# Designing a nanobody against a DUF488 protein

A binder at this site must cover aromatic and aliphatic side chains that lie among glutamates and arginines. Burying the nonpolar groups is favorable, but any charge stripped of water along the way needs a new partner. The target is a DUF488 domain-containing protein from Bacillota, possibly a single domain of it.

Target sequence: MLQIKRIYEQAEPADGRRILVDRLWPRGVRKEEAQVSEWMKEVAPGADLRKWFGHRPERFAEFAGRYEEELKVGQAKVQLERLKAYLESGPLTLVYAARDEEHNHAWVLMRVLERSLSR

Starting nanobody: QVQLQESGGGLVQAGGSLRLSCAASGRTEDIGTMGWFRQAPGKEREFVATIIFVGSKTYYTDSVKGRFTISRDNAKNTVYLQMNSLKPDDTAVYYCAAQEPTGYGFRKPEYYDYWGQGTQVTVSS

Predicted structure:
């Protein structure tokens, strides 16, 4: 099972591994209460891409493509491979803080992982 | 290709319930998300609810939260919309829509690749 979930939603046992995929720790969330299995900030979009995107929905299509390219190399690729291994071992929930539930990097990451399951 | 067929529409009194069904056929492996939109006369087609097949995550427009429930029968390639506590403002043609697993977004019609023909829901006062 693979899903995305805002960190502000209630954590559930069925979530399995709860991996925070944001570069910055979410505002208003205490670490001891977050029920996050791992904070994987190196899988998040690079700073330049994130700032260029600026939460502008009209830029999301290009953002998604550029983020997918980042996931093919470097530390982002290393962390993506770790996420694939987690998904093979049990339920995986990608946790994020963004208010826009449909134009965010966690959605892109979920689709990339979902495509790896089709193999 | 993917074909979508809605059913379950009809006339109901305010406060009543209806259950809509959307059966998917054809290349159903090309579906990653399904949802419901509605269109009242003279208005734009608006988002109602969606279910993401991976993880079965659901999203709703605010005006239907707590009243409508979207669900999926994986074995039958069918999604349902259970509509409770219906109001006259819910009167519309309801459309089923599907998005390929490569798609992003769910609140706008342009995010969806396949559409059904629609089913009329009429809520009388």
């Amino acid at each position: 099972m693979l899903q995305i979930k805002r960190i502000y939603e209630q954590a559930e046992p069925a979530d399995g591994r709860r991996i925070l995929v944001d570069r910055l720790w979410p505002r208003g969330v205490r670490k001891e209460e977050a029920q996050v299995s791992e904070w994987m900030k190196e899988v998040a979009p690079g700073a330049d891409l994130r700032k260029w995107f600026g939460h502008r929905p009209e830029r999301f299509a290009e953002f998604a493509g550029r983020y997918e390219e980042e996931l093919k190399v470097g530390q982002a690729k290393v962390q993506l491979e770790r996420l694939k291994a987690y998904l093979e071992s049990g339920p995986l929930t990608l946790v994020y803080a963004a208010r826009d539930e449909e134009h965010n990097h966690a959605w892109v990451l979920m689709r990339v992982l979902e495509r790896s399951l089709s193999r | 290709q993917v074909q979508l067929q809605e059913s379950g529409g009809g006339l109901v009194q305010a406060g009543g319930s209806l259950r809509l069904s959307c059966a998917a056929s054809g290349r159903t492996e090309d579906i990653g998300t399904m949802g419901w939109f509605r269109q009242a006369p003279g208005k734009e087609r608006e988002f109602v609810a969606t279910i993401i097949f991976v993880g079965s995550k659901t999203y709703y427009t605010d005006s239907v939260k707590g009243r409508f429930t979207i669900s999926r029968d994986n074995a039958k390639n069918t999604v349902y919309l259970q509509m409770n506590s219906l109001k006259p403002d819910d009167t519309a043609v309801y459309y089923c829509a599907a998005q390929e697993p490569t798609g992003y977004g769910f609140r706008k019609p342009e995010y969806y690749d396949y559409w059904g023909q629609g089913t009329q829901v009429t809520v009388s006062s």

All structures and binding outcomes here come from computational prediction, not experiment. Residues are numbered sequentially along each chain. Edits always refer to the nanobody, and each mutant is made from and compared with the best design so far, the incumbent.

## Mutant 1

The edits are p.Gly55Arg in CDR2 and p.Gln99Arg, p.Gly103Leu and p.Phe106Arg in CDR3. Gly55 bonds backbone to backbone with target Leu2, Gln99 and Gly103 hydrogen-bond to target Arg111, and Phe106 lies against target Glu101, Glu102 and Trp107.

The mutant scores far below the starting design and has no reliable pose. Placing arginine beside target Arg111 may cause repulsion, though no edit is isolated.

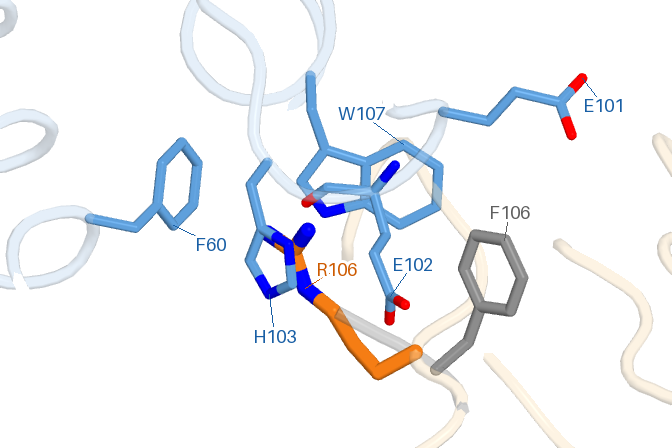
p.Phe106Arg is overlaid on the earlier pose near target Glu101, Glu102 and Trp107, with the old side chain gray, the new one orange and the target blue. Here and below, any dashes link polar atoms that lie close in one sampled model; only those that persist from model to model count as bonds in the text.

## Mutant 2

Here p.Val54Lys, p.Gly55Met, p.Pro101Glu and p.Gly103Tyr are combined. Val54 touches target Leu2 and Glu114, Gly55 bonds to that leucine, and the backbones of Pro101 and Gly103 bond to target Arg111.

Predicted binding is greatly impaired, and the placement is uncertain. Large side chains replacing two glycines could crowd these close backbone approaches.

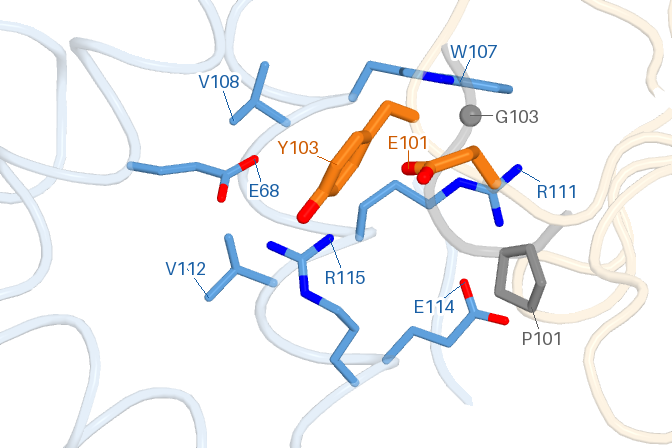
p.Gly103Tyr and p.Pro101Glu are overlaid on the earlier pose near target Trp107, Arg111 and Glu114.

## Mutant 3

This mutant carries p.Lys57Tyr, p.Pro101Asn, p.Phe106Met and p.Arg107Tyr. Lys57 forms a salt bridge with target Glu9, and Arg107 with target Glu101 and Glu102. Pro101 bonds to target Arg111, while Phe106 meets target Trp107.

It comes out far behind in the prediction, without a dependable pose. Removing two positive charges that face glutamates is a plausible cause.

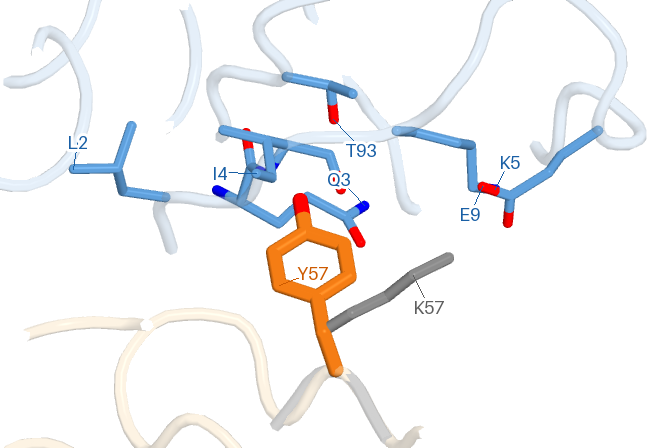
p.Lys57Tyr is overlaid on the earlier pose near target Ile4, Lys5 and Glu9.

## Mutant 4

The edits p.Tyr104Pro, p.Gly105Leu and p.Tyr111Lys all fall in CDR3. Tyr104 nestles among target Phe60, Ala64, Trp107, Val108 and Arg111 and hydrogen-bonds to target Glu68. Gly105 grazes target Glu102 and Trp107, and Tyr111 bonds to target His103.

The result is a much poorer predicted binder, with no settled orientation. Proline offers neither tyrosine's broad face nor its hydroxyl, which may explain the loss.

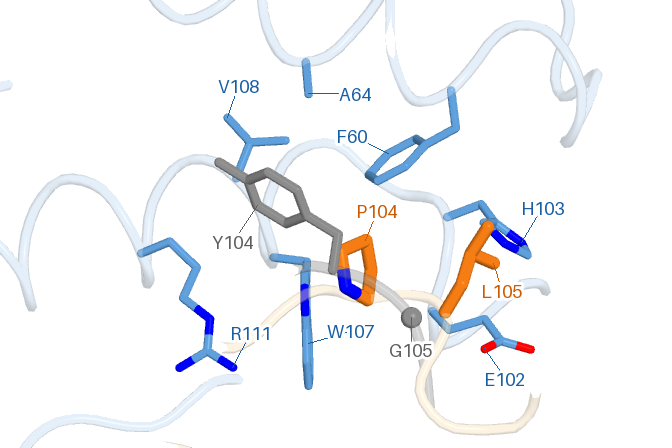
p.Tyr104Pro and p.Gly105Leu are overlaid on the earlier pose near target Phe60, Trp107 and Val108.

## Mutant 5

Next come p.Val54Leu, p.Pro101Ser, p.Tyr104Thr and p.Arg107Lys. The old residues respectively touch target Leu2 and Glu114, bond to target Arg111, fill the pocket by target Phe60, and pair with target Glu101 and Glu102.

By the score this mutant is far inferior, and its contacts cannot be trusted. Threonine keeps a hydroxyl but is probably too short to fill the pocket.

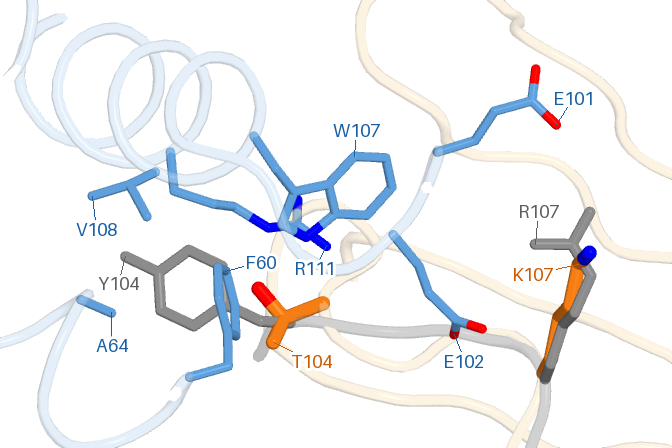
p.Tyr104Thr and p.Arg107Lys are overlaid on the earlier pose near target Phe60, Glu102 and Trp107.

## Mutant 6

In CDR1, p.Gly32Gln joins p.Lys57Tyr, p.Gly105Val and p.Arg107Glu. Gly32 skims target Arg111, and Gly105 skims target Glu102 and Trp107. Lys57 and Arg107 both pair with target glutamates.

The mutant scores far below the incumbent and is not placed reliably. Reversing the charge at nanobody position 107 likely turns attraction into repulsion.

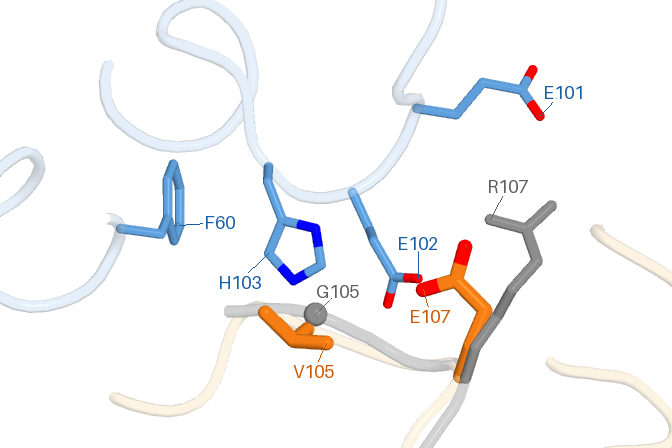
p.Arg107Glu and p.Gly105Val are overlaid on the earlier pose near target Glu101, Glu102 and His103.

## Mutant 7

The edits are p.Val54Ser, p.Pro101Ile and p.Asp113Asn. Val54 rests against target Leu2 and Glu114, Pro101 bonds through its backbone to target Arg111, and Asp113 has no lasting contact.

This set is predicted to improve binding greatly, and the mutant becomes the incumbent, carrying all three edits forward. Ser54 hydrogen-bonds to target Glu114. Ile101 lies along target Glu114 and Arg115, its backbone bonding to the latter. Asn113 stays uninvolved, and Phe106 and Arg107 lose their contacts with target Glu101.

A hydroxyl plausibly suits a carboxylate better than valine's methyl groups do, while isoleucine can cover the hydrocarbon stems of charged side chains. No edit can take sole credit.

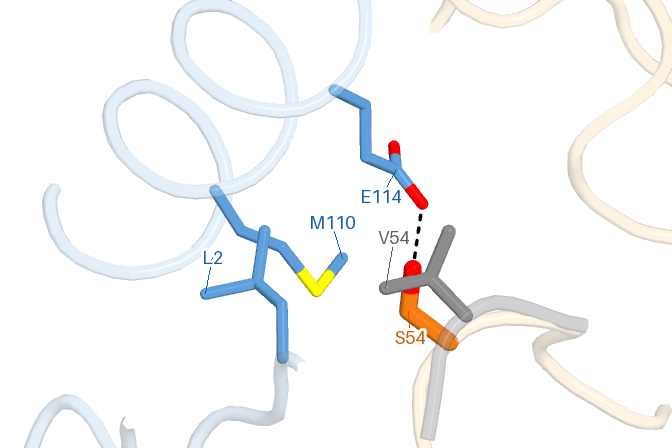
p.Val54Ser is shown with target Leu2, Met110 and Glu114.

## Mutant 8

This mutant combines p.Thr33Glu, p.Lys57Arg, p.Ile101Tyr and p.Gly105His. Thr33 bonds to target Arg111, Lys57 pairs with target Glu9, Ile101 covers target Glu114 and Arg115, and Gly105 brushes target Glu102.

It falls far behind in the prediction, with no credible pose. Although glutamate could pair with arginine, three or four enlarged side chains may overcrowd the interface.

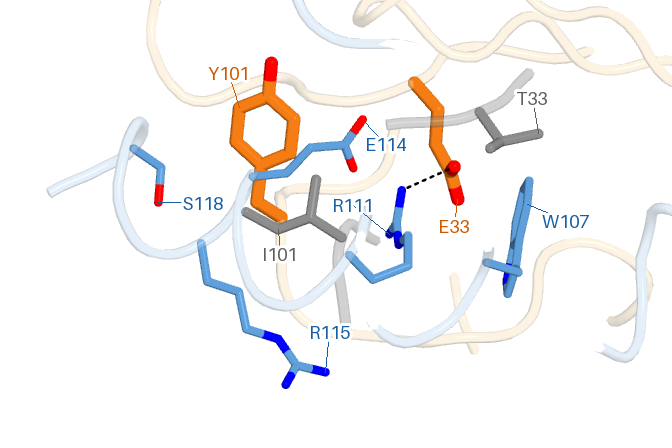
p.Ile101Tyr and p.Thr33Glu are shown with target Arg111, Glu114 and Arg115.

## Mutant 9

The edits are p.Gly32Arg, p.Ser54Arg, p.Tyr59Leu and p.Gly105Thr. The glycines lightly touch target Arg111 and Glu102 respectively, Ser54 bonds to target Glu114, and Tyr59 leans on target Glu101.

Predicted binding is severely impaired, and the pose is unresolved. Arginine may be too long for serine's place, and at nanobody position 32 it could repel target Arg111.

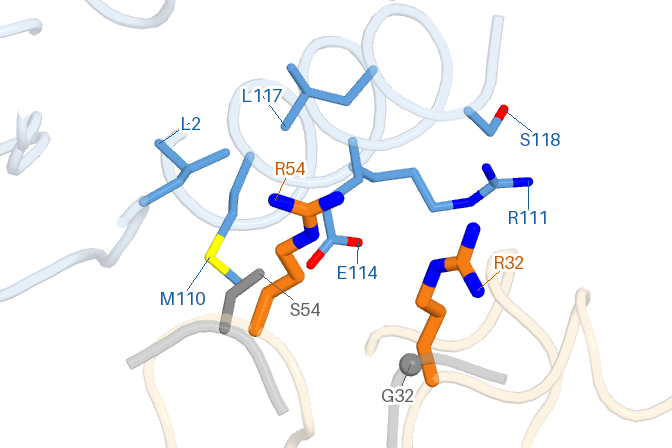
p.Ser54Arg and p.Gly32Arg are shown with target Leu2, Arg111 and Glu114.

## Mutant 10

Here the edits are p.Ser54His, p.Tyr59Ile, p.Gln99Leu and p.Tyr104Glu. The old residues respectively contact target Glu114, Glu101, Arg111 and the pocket by Phe60.

The mutant is far inferior by the score and lacks a trustworthy pose. A carboxylate in a largely nonpolar pocket, near target Glu68, is probably costly, and leucine cannot make glutamine's side-chain hydrogen bonds.

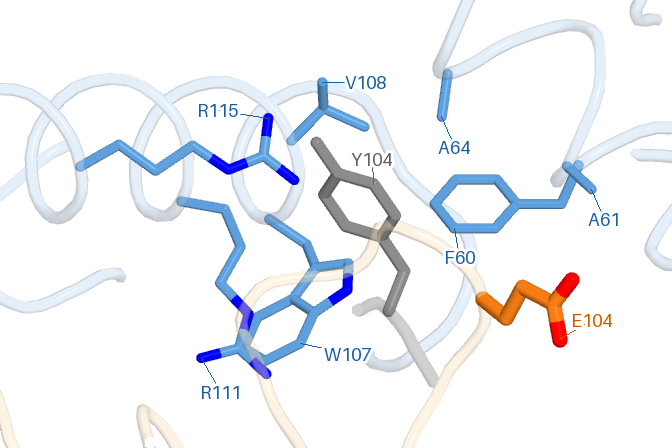
p.Tyr104Glu is shown with target Phe60, Ala64, Trp107 and Val108.

## Mutant 11

CDR3 receives p.Glu100Asp, p.Phe106Trp, p.Lys108Pro and p.Tyr111Lys. Glu100 and Lys108 only graze target Arg111 and Glu102 respectively. Phe106 lies against target Glu102 and Trp107, and Tyr111 bonds to target His103.

This is a much poorer predicted binder. Asp100, Trp106 and Pro108 keep their predecessors' contacts, but Lys111 loses the bond to target His103. That loss may matter, though proline could also strain the loop.

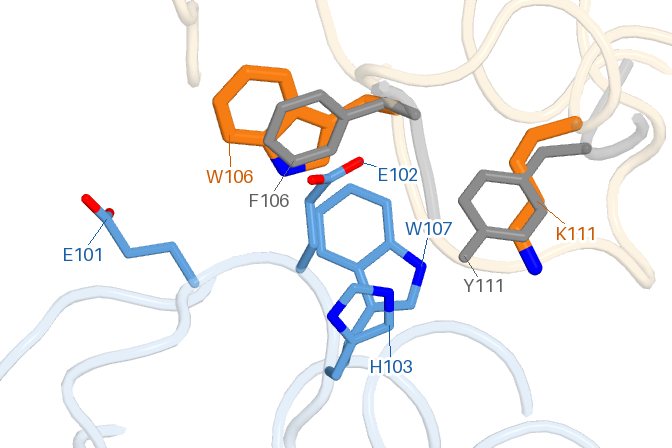
p.Phe106Trp and p.Tyr111Lys are shown with target Glu102, His103 and Trp107.

## Mutant 12

The edits are p.Glu29Ser in CDR1, p.Phe53Leu and p.Ser56Gly in CDR2, and p.Thr102Ser in CDR3. Only Thr102 touches the target, lightly, at Arg115.

The mutant scores above the incumbent and replaces it, so all four edits stay. The new residues make no additional contacts, but Ser54 gains a hydrogen bond to the backbone of target Leu2. Smaller neighbors may let CDR2 settle differently, although the contacts do not reveal which edit matters.

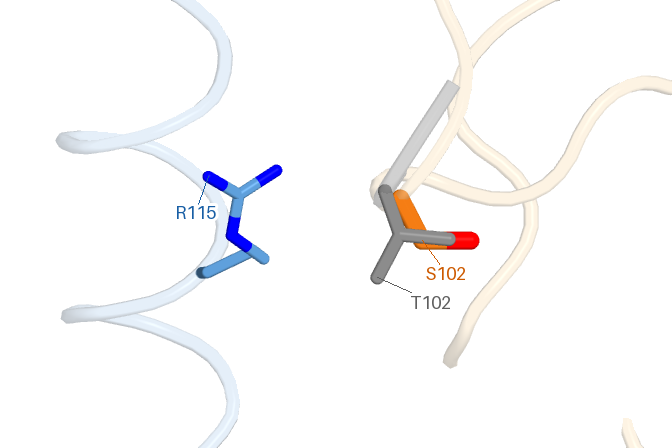
p.Thr102Ser is shown with target Arg115.

## Mutant 13

This mutant has p.Tyr104Met, p.Gly105Asn and p.Lys108His. Tyr104 fills its pocket and bonds to target Glu68, while Gly105 and Lys108 brush target Glu102.

It comes out far behind in the prediction, its placement uncertain. Methionine is nonpolar but lacks the ring and hydroxyl, suggesting that hydrophobicity alone may not suffice.

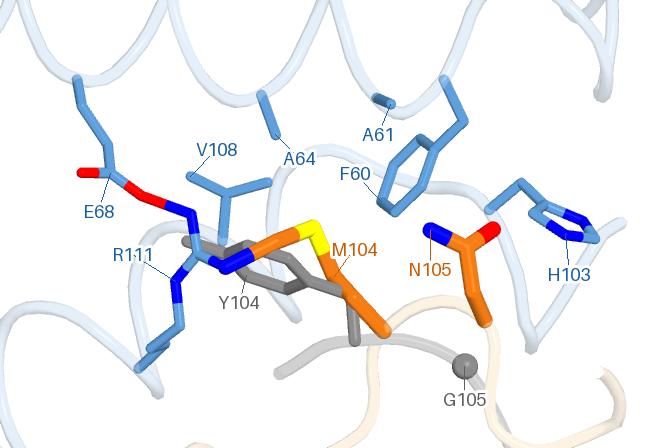
p.Tyr104Met and p.Gly105Asn are shown with target Phe60, Glu68 and Val108.

## Mutant 14

The edits p.Ser54Val, p.Ile101Pro and p.Ser102Thr restore starting residues. Ser54 bonds to target Leu2 and Glu114, Ile101 covers target Glu114 and Arg115, and Ser102 grazes that arginine.

The mutant is inferior by the score. Val54 touches the same partners without hydrogen bonds, and Pro101 keeps only the backbone bond to target Arg115. Thr102 now rests on that arginine, and Gly103 gains a bond to target Trp107. These gains apparently fail to compensate, which supports serine and isoleucine without separating their effects.

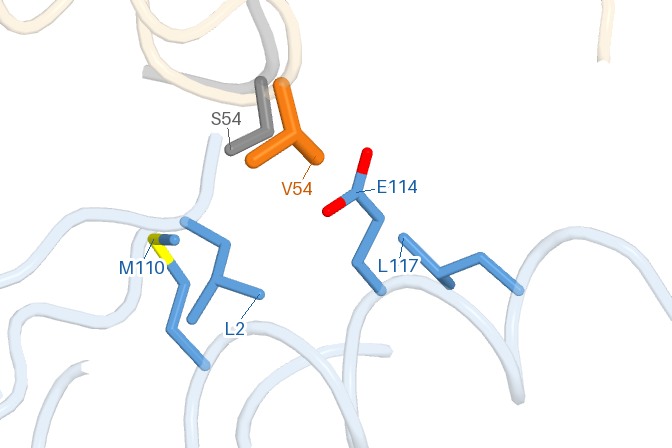
p.Ser54Val is shown with target Leu2, Met110 and Glu114.

## Mutant 15

The edits are p.Gly103Leu, p.Gly105Tyr, p.Phe106Leu and p.Arg107His. Gly103 bonds to target Arg111. The other three touch target Glu102, Arg107 through a salt bridge, and Phe106 also meets target Trp107.

The mutant scores far below the incumbent. Leu103 keeps its backbone bond, and Tyr105 reaches target Phe60, Ala61 and His103. However, Leu106 loses the backbone bond to target Glu102, and His107 replaces the salt bridge with a hydrogen bond. Ser54 releases target Glu114, and Lys57 switches from target Glu9 to Glu101. The added bulk may shift the nanobody, sacrificing established polar contacts.

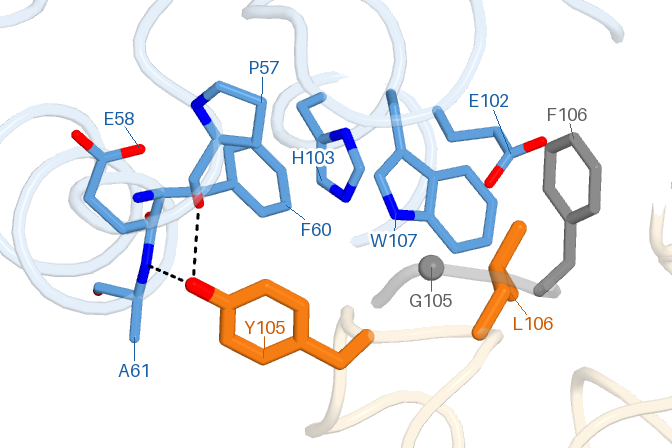
p.Gly105Tyr and p.Phe106Leu are shown with target Phe60, Ala61, Glu102 and Trp107.

## What this target wants

The best design is mutant 12, which also carries the edits of mutant 7. It is a far better predicted binder than the start, with a confidently modelled interface.

Final nanobody: QVQLQESGGGLVQAGGSLRLSCAASGRTSDIGTMGWFRQAPGKEREFVATIILSGGKTYYTDSVKGRFTISRDNAKNTVYLQMNSLKPDDTAVYYCAAQEISGYGFRKPEYYNYWGQGTQVTVSS

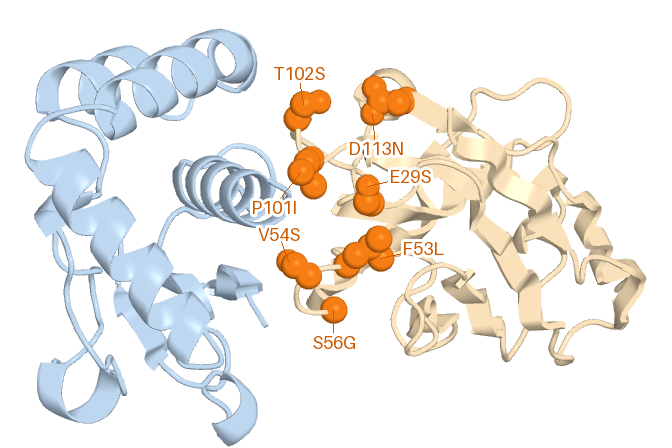
The final complex shows the target in pale blue, the nanobody in pale orange and the side chains that differ from the start as orange spheres.

Because edits came in groups, preferences at single positions are inferences. The predictions favor nanobody Tyr104, with its ring in the pocket by target Phe60 and its hydroxyl at target Glu68. Nonpolar Ile52 and Phe106 cover target Trp107, while Thr33, Gln99 and the Gly103 backbone hydrogen-bond to target Arg111.

Around this core, they favor a small hydroxyl at nanobody position 54 for target Leu2 and Glu114, and an aliphatic side chain at 101 along target Glu114 and Arg115. Positive Lys57 and Arg107 pair with target Glu9 and Glu102, and Tyr59 and Tyr111 meet target Glu101 and His103.

The predictions disfavor replacing nanobody Tyr104, enlarging Gly55, Gly103 or Gly105, removing the charges that face glutamates, and adding positive charge beside target Arg111.